The target is a DUF192 domain-containing protein from an Acidobacteriota bacterium.

Target sequence: MSKPHFLQPLLKRAGGTPMIRNARTGLLVATELETAFDSSDRRKGLLGRDGLAPGQALIIAPTNLVHTFAMRFPIDILFVARDGRVIKVRNAVPRRRIAGAWGGFAVVECAAGQIETSGTRAGDRIEVCRSV

Starting binder sequence: DESPEDVIKRELEDVTEYLFEAPVELVGRSRLSPDTFIFDFRVVNPPRSGSGGSVLIRVKVTIDPEEGSFDVIVEFLED

The two are predicted to dock like this:
Amino acid sequence: MSKPHFLQPLLKRAGGTPMIRNARTGLLVATELETAFDSSDRRKGLLGRDGLAPGQALIIAPTNLVHTFAMRFPIDILFVARDGRVIKVRNAVPRRRIAGAWGGFAVVECAAGQIETSGTRAGDRIEVCRSV
Amino acid sequence: DESPEDVIKRELEDVTEYLFEAPVELVGRSRLSPDTFIFDFRVVNPPRSGSGGSVLIRVKVTIDPEEGSFDVIVEFLED
Repeated sequence: MSKPHFLQPLLKRAGGTPMIRNARTGLLVATELETAFDSSDRRKGLLGRDGLAPGQALIIAPTNLVHTFAMRFPIDILFVARDGRVIKVRNAVPRRRIAGAWGGFAVVECAAGQIETSGTRAGDRIEVCRSV
Repeated sequence: DESPEDVIKRELEDVTEYLFEAPVELVGRSRLSPDTFIFDFRVVNPPRSGSGGSVLIRVKVTIDPEEGSFDVIVEFLED
């Protein structure tokens, strides 16, 4: 990941809890982040989990697609370009699905309902922010 | 330069080979509409098969050209 991208603030050591905010609505997409930036973490994803708590998300990068074959619970999925633009959202995705976006750089997998509560839609810009 | 259908086919072959830990052969393809394709794959001797036989899967692809994205549903076919 050598080119500039919207996740770079996660790579810096800074105070506060990192979160994802929708720049248009000002609402939080996720408040407790996990990252999967190496190949083994990207392959593992959410495998083996029984659920995500409200506000939890896994950020997978670099990737432009995701699959849900062995998932045990539905998730909300955002496909995000390098600059933080949301290309596509998918609500409550069940198992045995594959989805992708050509210009995607990151996939955000979050608890079902987070897309709706944050008001997020395709075309929105998301950004990393930190609690103060 | 490569068509979206061909890019998707290659990506689906790679993902399917990864998920089943086995080689994949394309055994059928069709177009239901301009943005909807079907690929039928044979998964050759997957290690989890007790019989050592092939598994047939149908992969239905829907493309959204304006969004620049695709969605896929996978079905297991019975012989």

All structures and outcomes here are computer predictions, and none has been confirmed by experiment.

In the first trial, the binder is altered by the replacement E67Y, and its predicted grip on the target loosens. Binder Glu67 sits in a loop, where it rests against target Lys88 and forms a salt bridge with target Arg90. Tyrosine has no negative charge to offer these basic residues, which may explain the loss, although the variant cannot be placed on the target with confidence. The starting design remains the template, the best design so far, on which the next replacement is made.

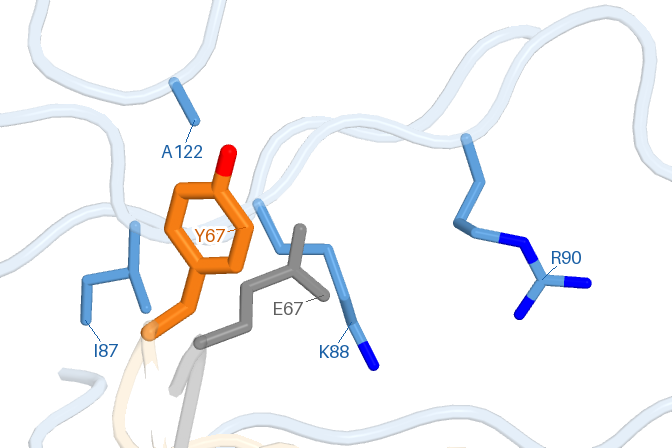
E67Y beside target Ile87, Lys88, Arg90 and Ala122, with the old side chain in gray, the new one in orange and the target's residues in blue. Here and below, any dashes link polar atoms that lie close in one sampled model; the description keeps to bonds found in a majority of the models.

Following S69L, predicted binding is reduced. Ser69, in the binder's fourth strand, lies against target Lys88 and Ala101. Leucine is bulkier and lacks a hydroxyl, so it may fit this spot poorly, but no reliable binding pose emerges to show how. The template keeps its serine.

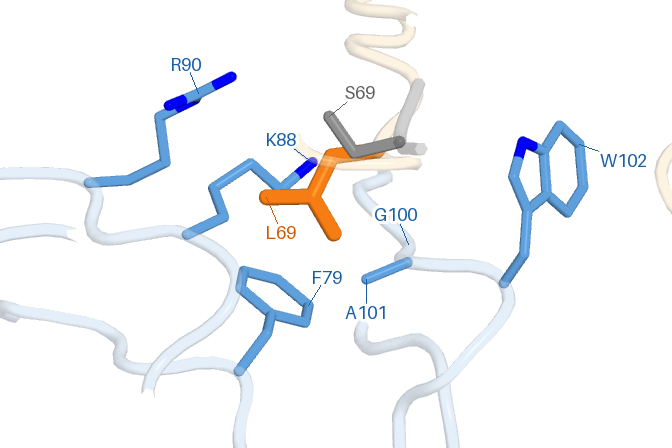
S69L, with the variant laid onto the earlier design's pose, near target Lys88, Arg90, Ala101 and Trp102.

The predicted outcome of V72A for engagement of the target is a large improvement. Binder Val72, also in the fourth strand, makes a backbone hydrogen bond with target Ile98 and packs against that residue. Alanine does the same, and binder Phe70 and Val74 now reach Ile98 too. A plausible reading is that the smaller side chain lets the strand settle closer, bringing its hydrophobic neighbours into contact. The Ala72 design becomes the template.

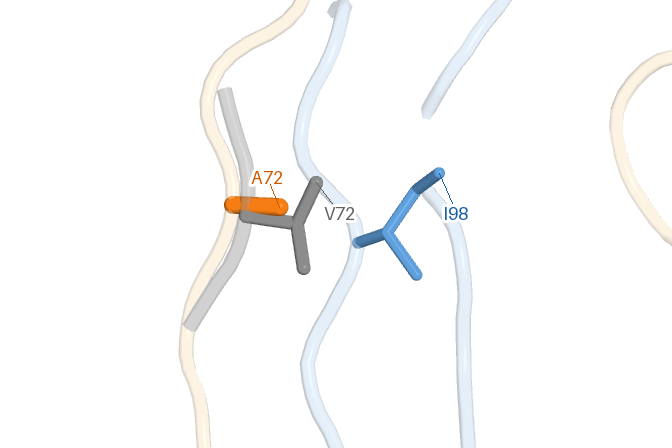
V72A next to target Ile98.

If we introduce S69E, we see much looser binding in the prediction. In the current template, binder Ser69 hydrogen-bonds to target Lys88 while still lying against it and Ala101. An acid beside a lysine might look attractive, yet the glutamate variant has no dependable pose. As with leucine, the side chain may be too large for the site. The replacement is dropped.

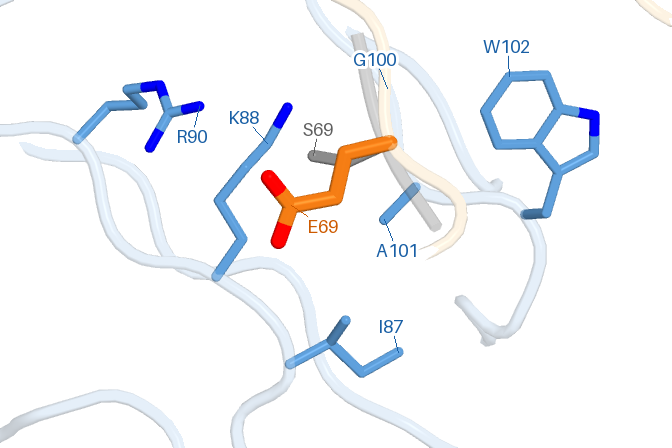
S69E among target Lys88, Arg90, Gly100, Ala101 and Trp102.

The binder is next altered by V74Y, which weakens its modelled grip. Val74, further along the fourth strand, touches target Phe69, Arg96 and Ile98 and is hydrogen-bonded to Arg96, backbone to backbone. Tyrosine preserves that bond and the contacts with Phe69 and Ile98, but no longer packs against Arg96. Compact, branched valine suits a strand and seems to fit here better than a long aromatic side chain. Valine stays.

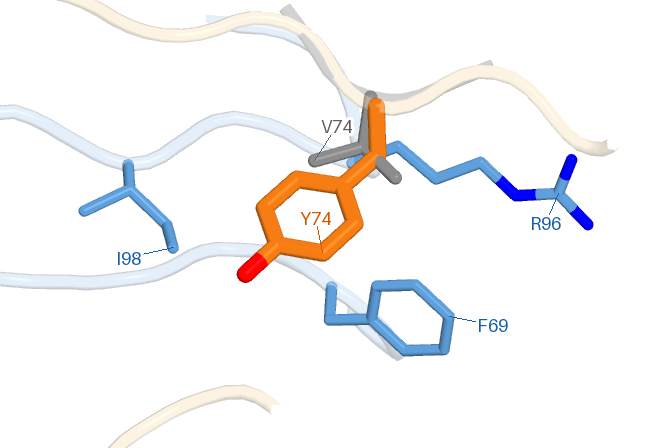
V74Y with target Phe69, Arg96 and Ile98.

Following L19V, computed binding is enhanced. Leu19, in the binder's first helix, leans on target His67 and Phe69, and valine keeps those partners. Next door, binder Tyr18 gains a hydrogen bond to the backbone of target Arg43, while binder Phe70 loses touch with target Ile98 and binder Phe76 with target Phe69. The shorter side chain may let the helix sit more favorably while still covering the ring-shaped side chains opposite, though these mixed changes leave the cause uncertain. Val19 joins Ala72 in the template.

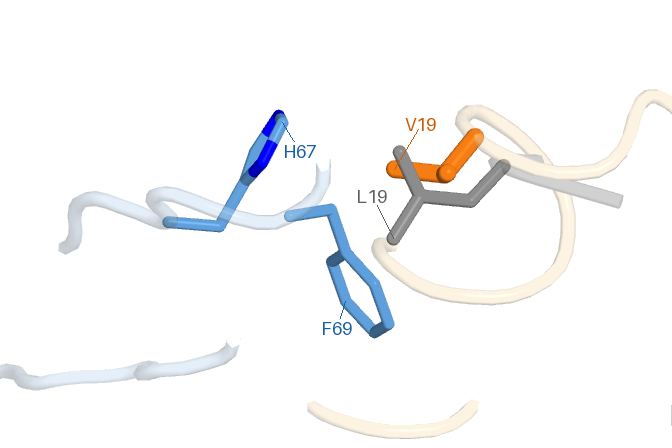
L19V facing target His67 and Phe69.

For D71S, the predicted outcome is a large loss of engagement. Asp71, in the binder's fourth strand, forms salt bridges with target Lys88 and Arg90. Serine is polar but neutral, and the variant no longer docks convincingly. Together with the first trial, this suggests that the target's basic patch needs negative charge across from it. Asp71 is retained.

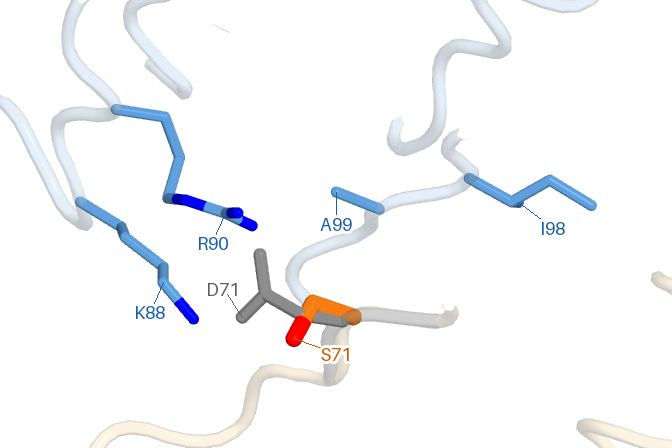
D71S near target Lys88, Arg90, Ile98 and Ala99.

If we introduce S69Y, binding is expected to be far looser. In place of serine's contacts with target Lys88 and Ala101, the tyrosine spreads over target Phe79, Lys88, Arg90, Ala99 and Gly100 and hydrogen-bonds to Arg90. Meanwhile, binder Glu67 loses its contact with Lys88 and its salt bridge to Arg90, and the backbone of binder Phe70 loses its hydrogen bond to Lys88. The ring appears to win its own contacts by disrupting a more valuable polar network, so a well-connected side chain can still make a poorer design. The template is unchanged.

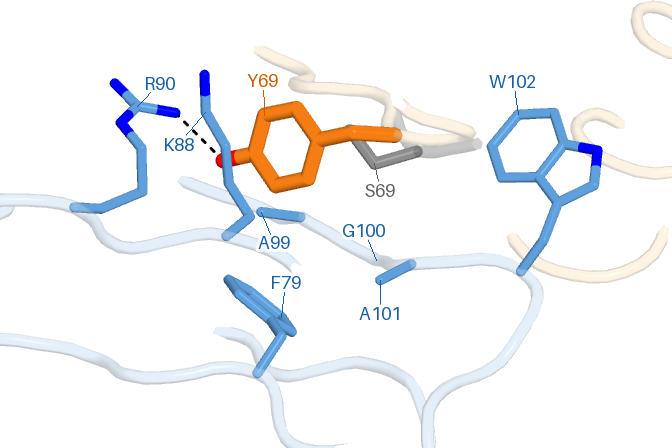
S69Y surrounded by target Phe79, Lys88, Arg90, Ala99, Gly100, Ala101 and Trp102.

When the binder is altered by P4D, its predicted grip stays about as it was. Pro4, at the start of the first helix, only grazes target Trp102, and aspartate makes no consistent contact with the target. There is apparently little to gain or lose at this edge of the interface, and the replacement is not carried forward.

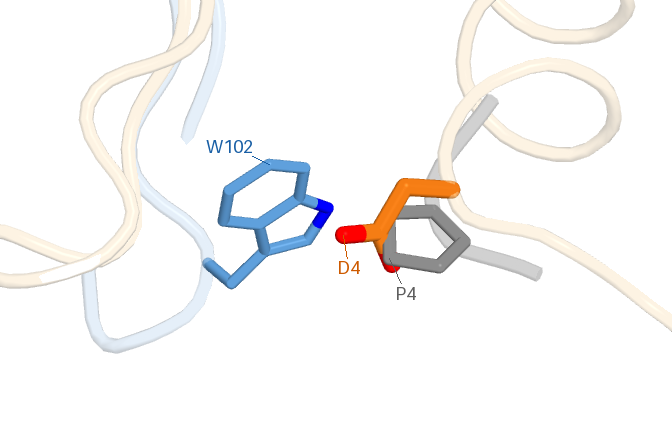
P4D shown with target Trp102.

Following I8E, modelled binding is essentially unaltered. Ile8, in the binder's first helix, rests on target Trp102, whereas glutamate only brushes it. Elsewhere, binder Val15 and Phe70 come into contact with target Ile98. Those gains may offset the loss, or the isoleucine contact may simply matter little. The template keeps Ile8.

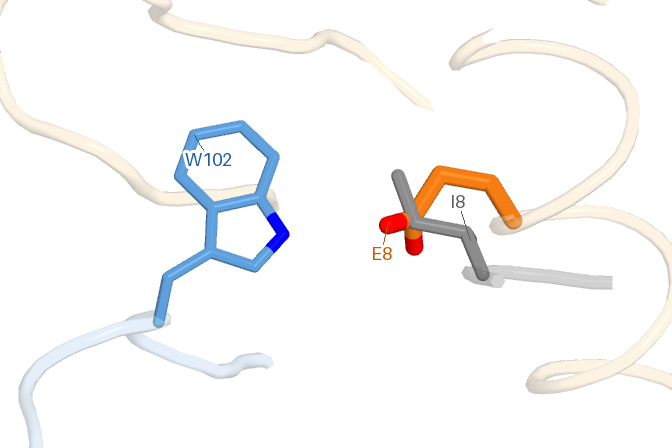
I8E beside target Trp102.

The computed outcome of E67F is a steep loss of engagement. The binder's loop glutamate gives up its hold on target Lys88 and Arg90, and phenylalanine makes only glancing contact with target Ile87 and Ala122. Like tyrosine, it removes the charge, and its ring seems to find no hydrophobic seat in return. Glu67 stays.

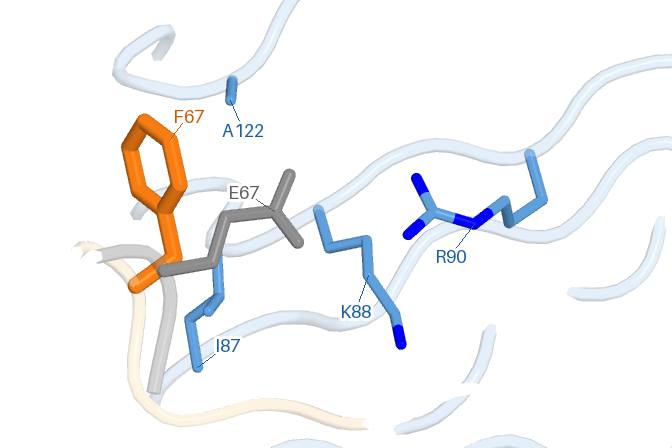
E67F near target Ile87, Lys88, Arg90 and Ala122.

If we introduce I73Y, the prediction is looser binding. Ile73, in the binder's fourth strand, lies along target Arg97, as does the tyrosine. The losses appear elsewhere: binder Val15 parts from target Leu65, binder Val74 from target Ile98, and binder Tyr18 no longer hydrogen-bonds to the backbone of target Arg43. The larger ring may shift the way the whole binder sits. The replacement is set aside.

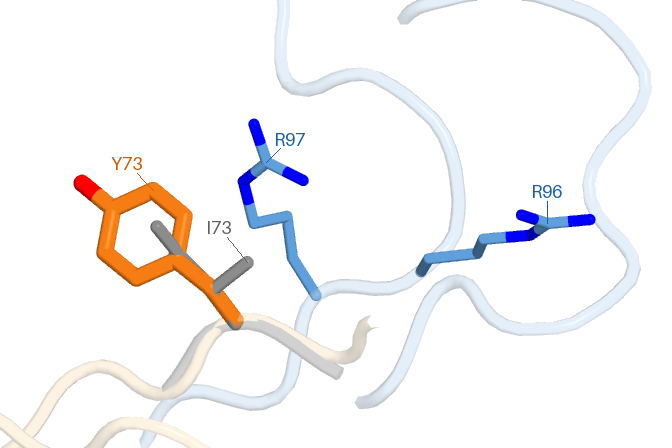
I73Y alongside target Arg96 and Arg97.

The binder is altered by E67T, and its expected grip is greatly loosened. Threonine makes none of glutamate's contacts with target Lys88 and Arg90 and merely skims target Trp102. Binder Ser69 also loses its hydrogen bond to Lys88, and Ile63, in the binder's third strand, comes away from Trp102. Since a small polar residue fares badly here just as the aromatic ones do, the likely common cause is the missing carboxylate. The template again keeps Glu67.

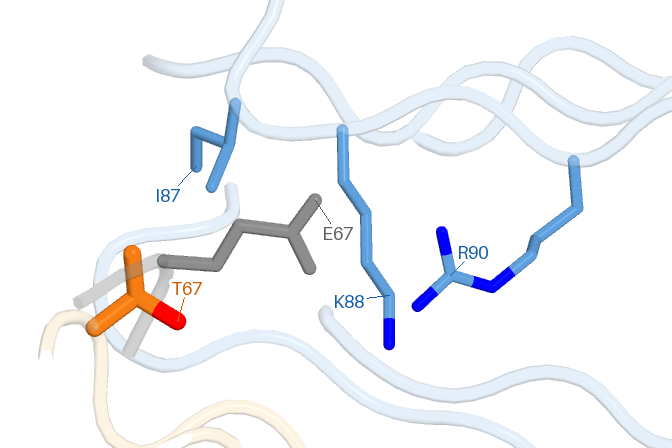
E67T close to target Ile87, Lys88 and Arg90.

Following D79N, predicted binding is much the same. Neither aspartate nor asparagine at the binder's C-terminus makes lasting contact with the target. The hydrogen bond from binder Tyr18 to the backbone of target Arg43 disappears, at no evident cost. Removing an acid thus seems to matter little when it has no partner on the target, in contrast to Glu67 and Asp71. The replacement is not adopted.

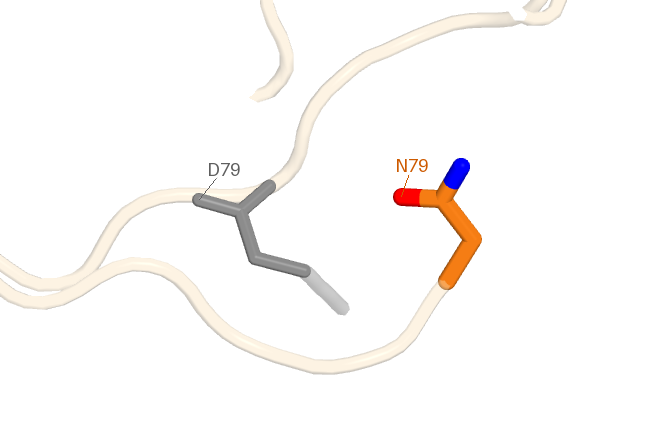
D79N, with the old binder laid onto the new pose and no target residue close enough to be drawn.

The predicted outcome of A72Q is a major loss of engagement. Binder Ala72 sits against target Ile98, joined to it by a backbone hydrogen bond, while the glutamine variant yields no trustworthy pose. A long polar side chain probably cannot fit where the strands meet, which agrees with the earlier gain from trimming valine. Ala72 remains in the template.

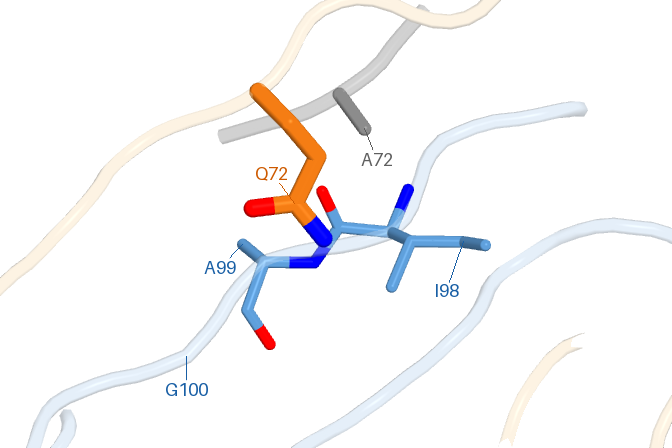
A72Q opposite target Ile98, Ala99 and Gly100.

If we introduce V7R, we see tighter computed binding. Neither valine nor arginine at this position in the binder's first helix has a stable contact with the target. Further along the helix, Glu11 now meets target Trp102, and Val15 trades target His67 for Ile98. Binder Tyr18 now hydrogen-bonds to target Arg43 through its own backbone, instead of bonding to the arginine's backbone. The helix may be seated slightly differently, but the contacts do not show why arginine helps. Arg7 is carried into the template.

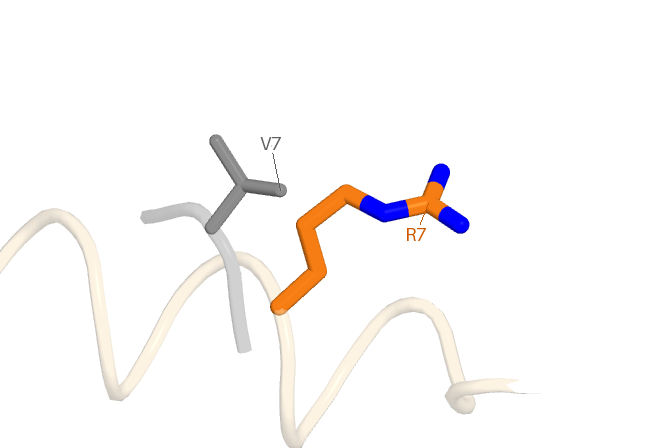
V7R, with no target residue near enough to be drawn.

The binder is altered by I8Y, which sharply weakens its predicted grip. In this template, binder Ile8 hardly reaches target Trp102, and tyrosine packs against it more fully. Toward the other end of the helix, however, binder Tyr18 loses its backbone hydrogen bond to target Arg43, and binder Glu21 loses its salt bridge to the same residue. Since glutamate at position 8 is tolerated, the trouble may be the bulky ring nudging the helix out of place. The template keeps Ile8.

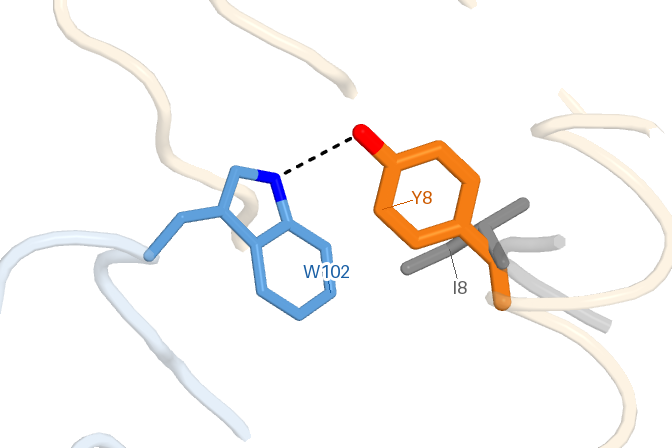
I8Y next to target Trp102.

The best design overall carries V72A, L19V and V7R. It is predicted to bind far better than the starting design, and its interface is modelled with confidence.

Final binder sequence: DESPEDRIKRELEDVTEYVFEAPVELVGRSRLSPDTFIFDFRVVNPPRSGSGGSVLIRVKVTIDPEEGSFDAIVEFLED

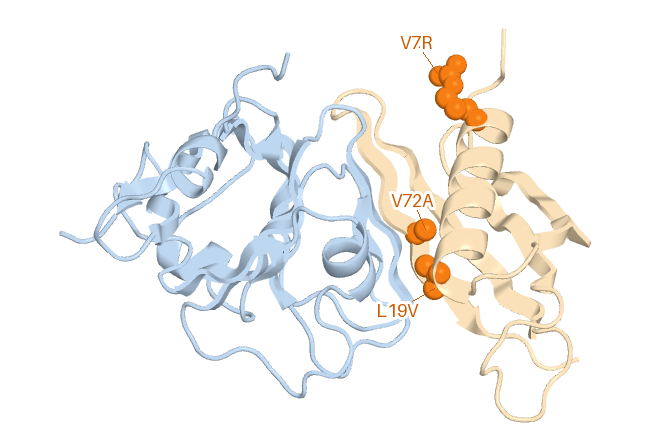
The whole final complex, with the target in pale blue, the binder in pale orange and the side chains that differ from the start as orange spheres.

The predictions favor a binder that lays a strand along the target's own, with binder Gly68, Phe70, Ala72 and Val74 making backbone hydrogen bonds to target Trp102, Gly100, Ile98 and Arg96, respectively. Binder Phe70 adds aromatic packing from target Ile98 to Trp102. Along this strand, the preferred side chains are small at positions 69 and 72, serine and alanine, and branched and hydrophobic at 73 and 74. Beside it, target Lys88 and Arg90 call for acids at binder positions 67 and 71.

The binder's first helix supplies the other main surface. The models favor a compact hydrophobic residue at position 19, against target His67 and Phe69, while binder Leu12 and Val15 cover target Ile98 and binder Glu11 meets target Trp102. Binder Tyr18 and Glu21 hold target Arg43. Arginine at position 7 appears to help indirectly, and positions 4 and 79 tolerate the replacements tried. What the predictions advise against is neutralizing the binder's acids at 67 and 71, enlarging 69 or 72, or placing a bulky ring such as tyrosine at 8, 73 or 74.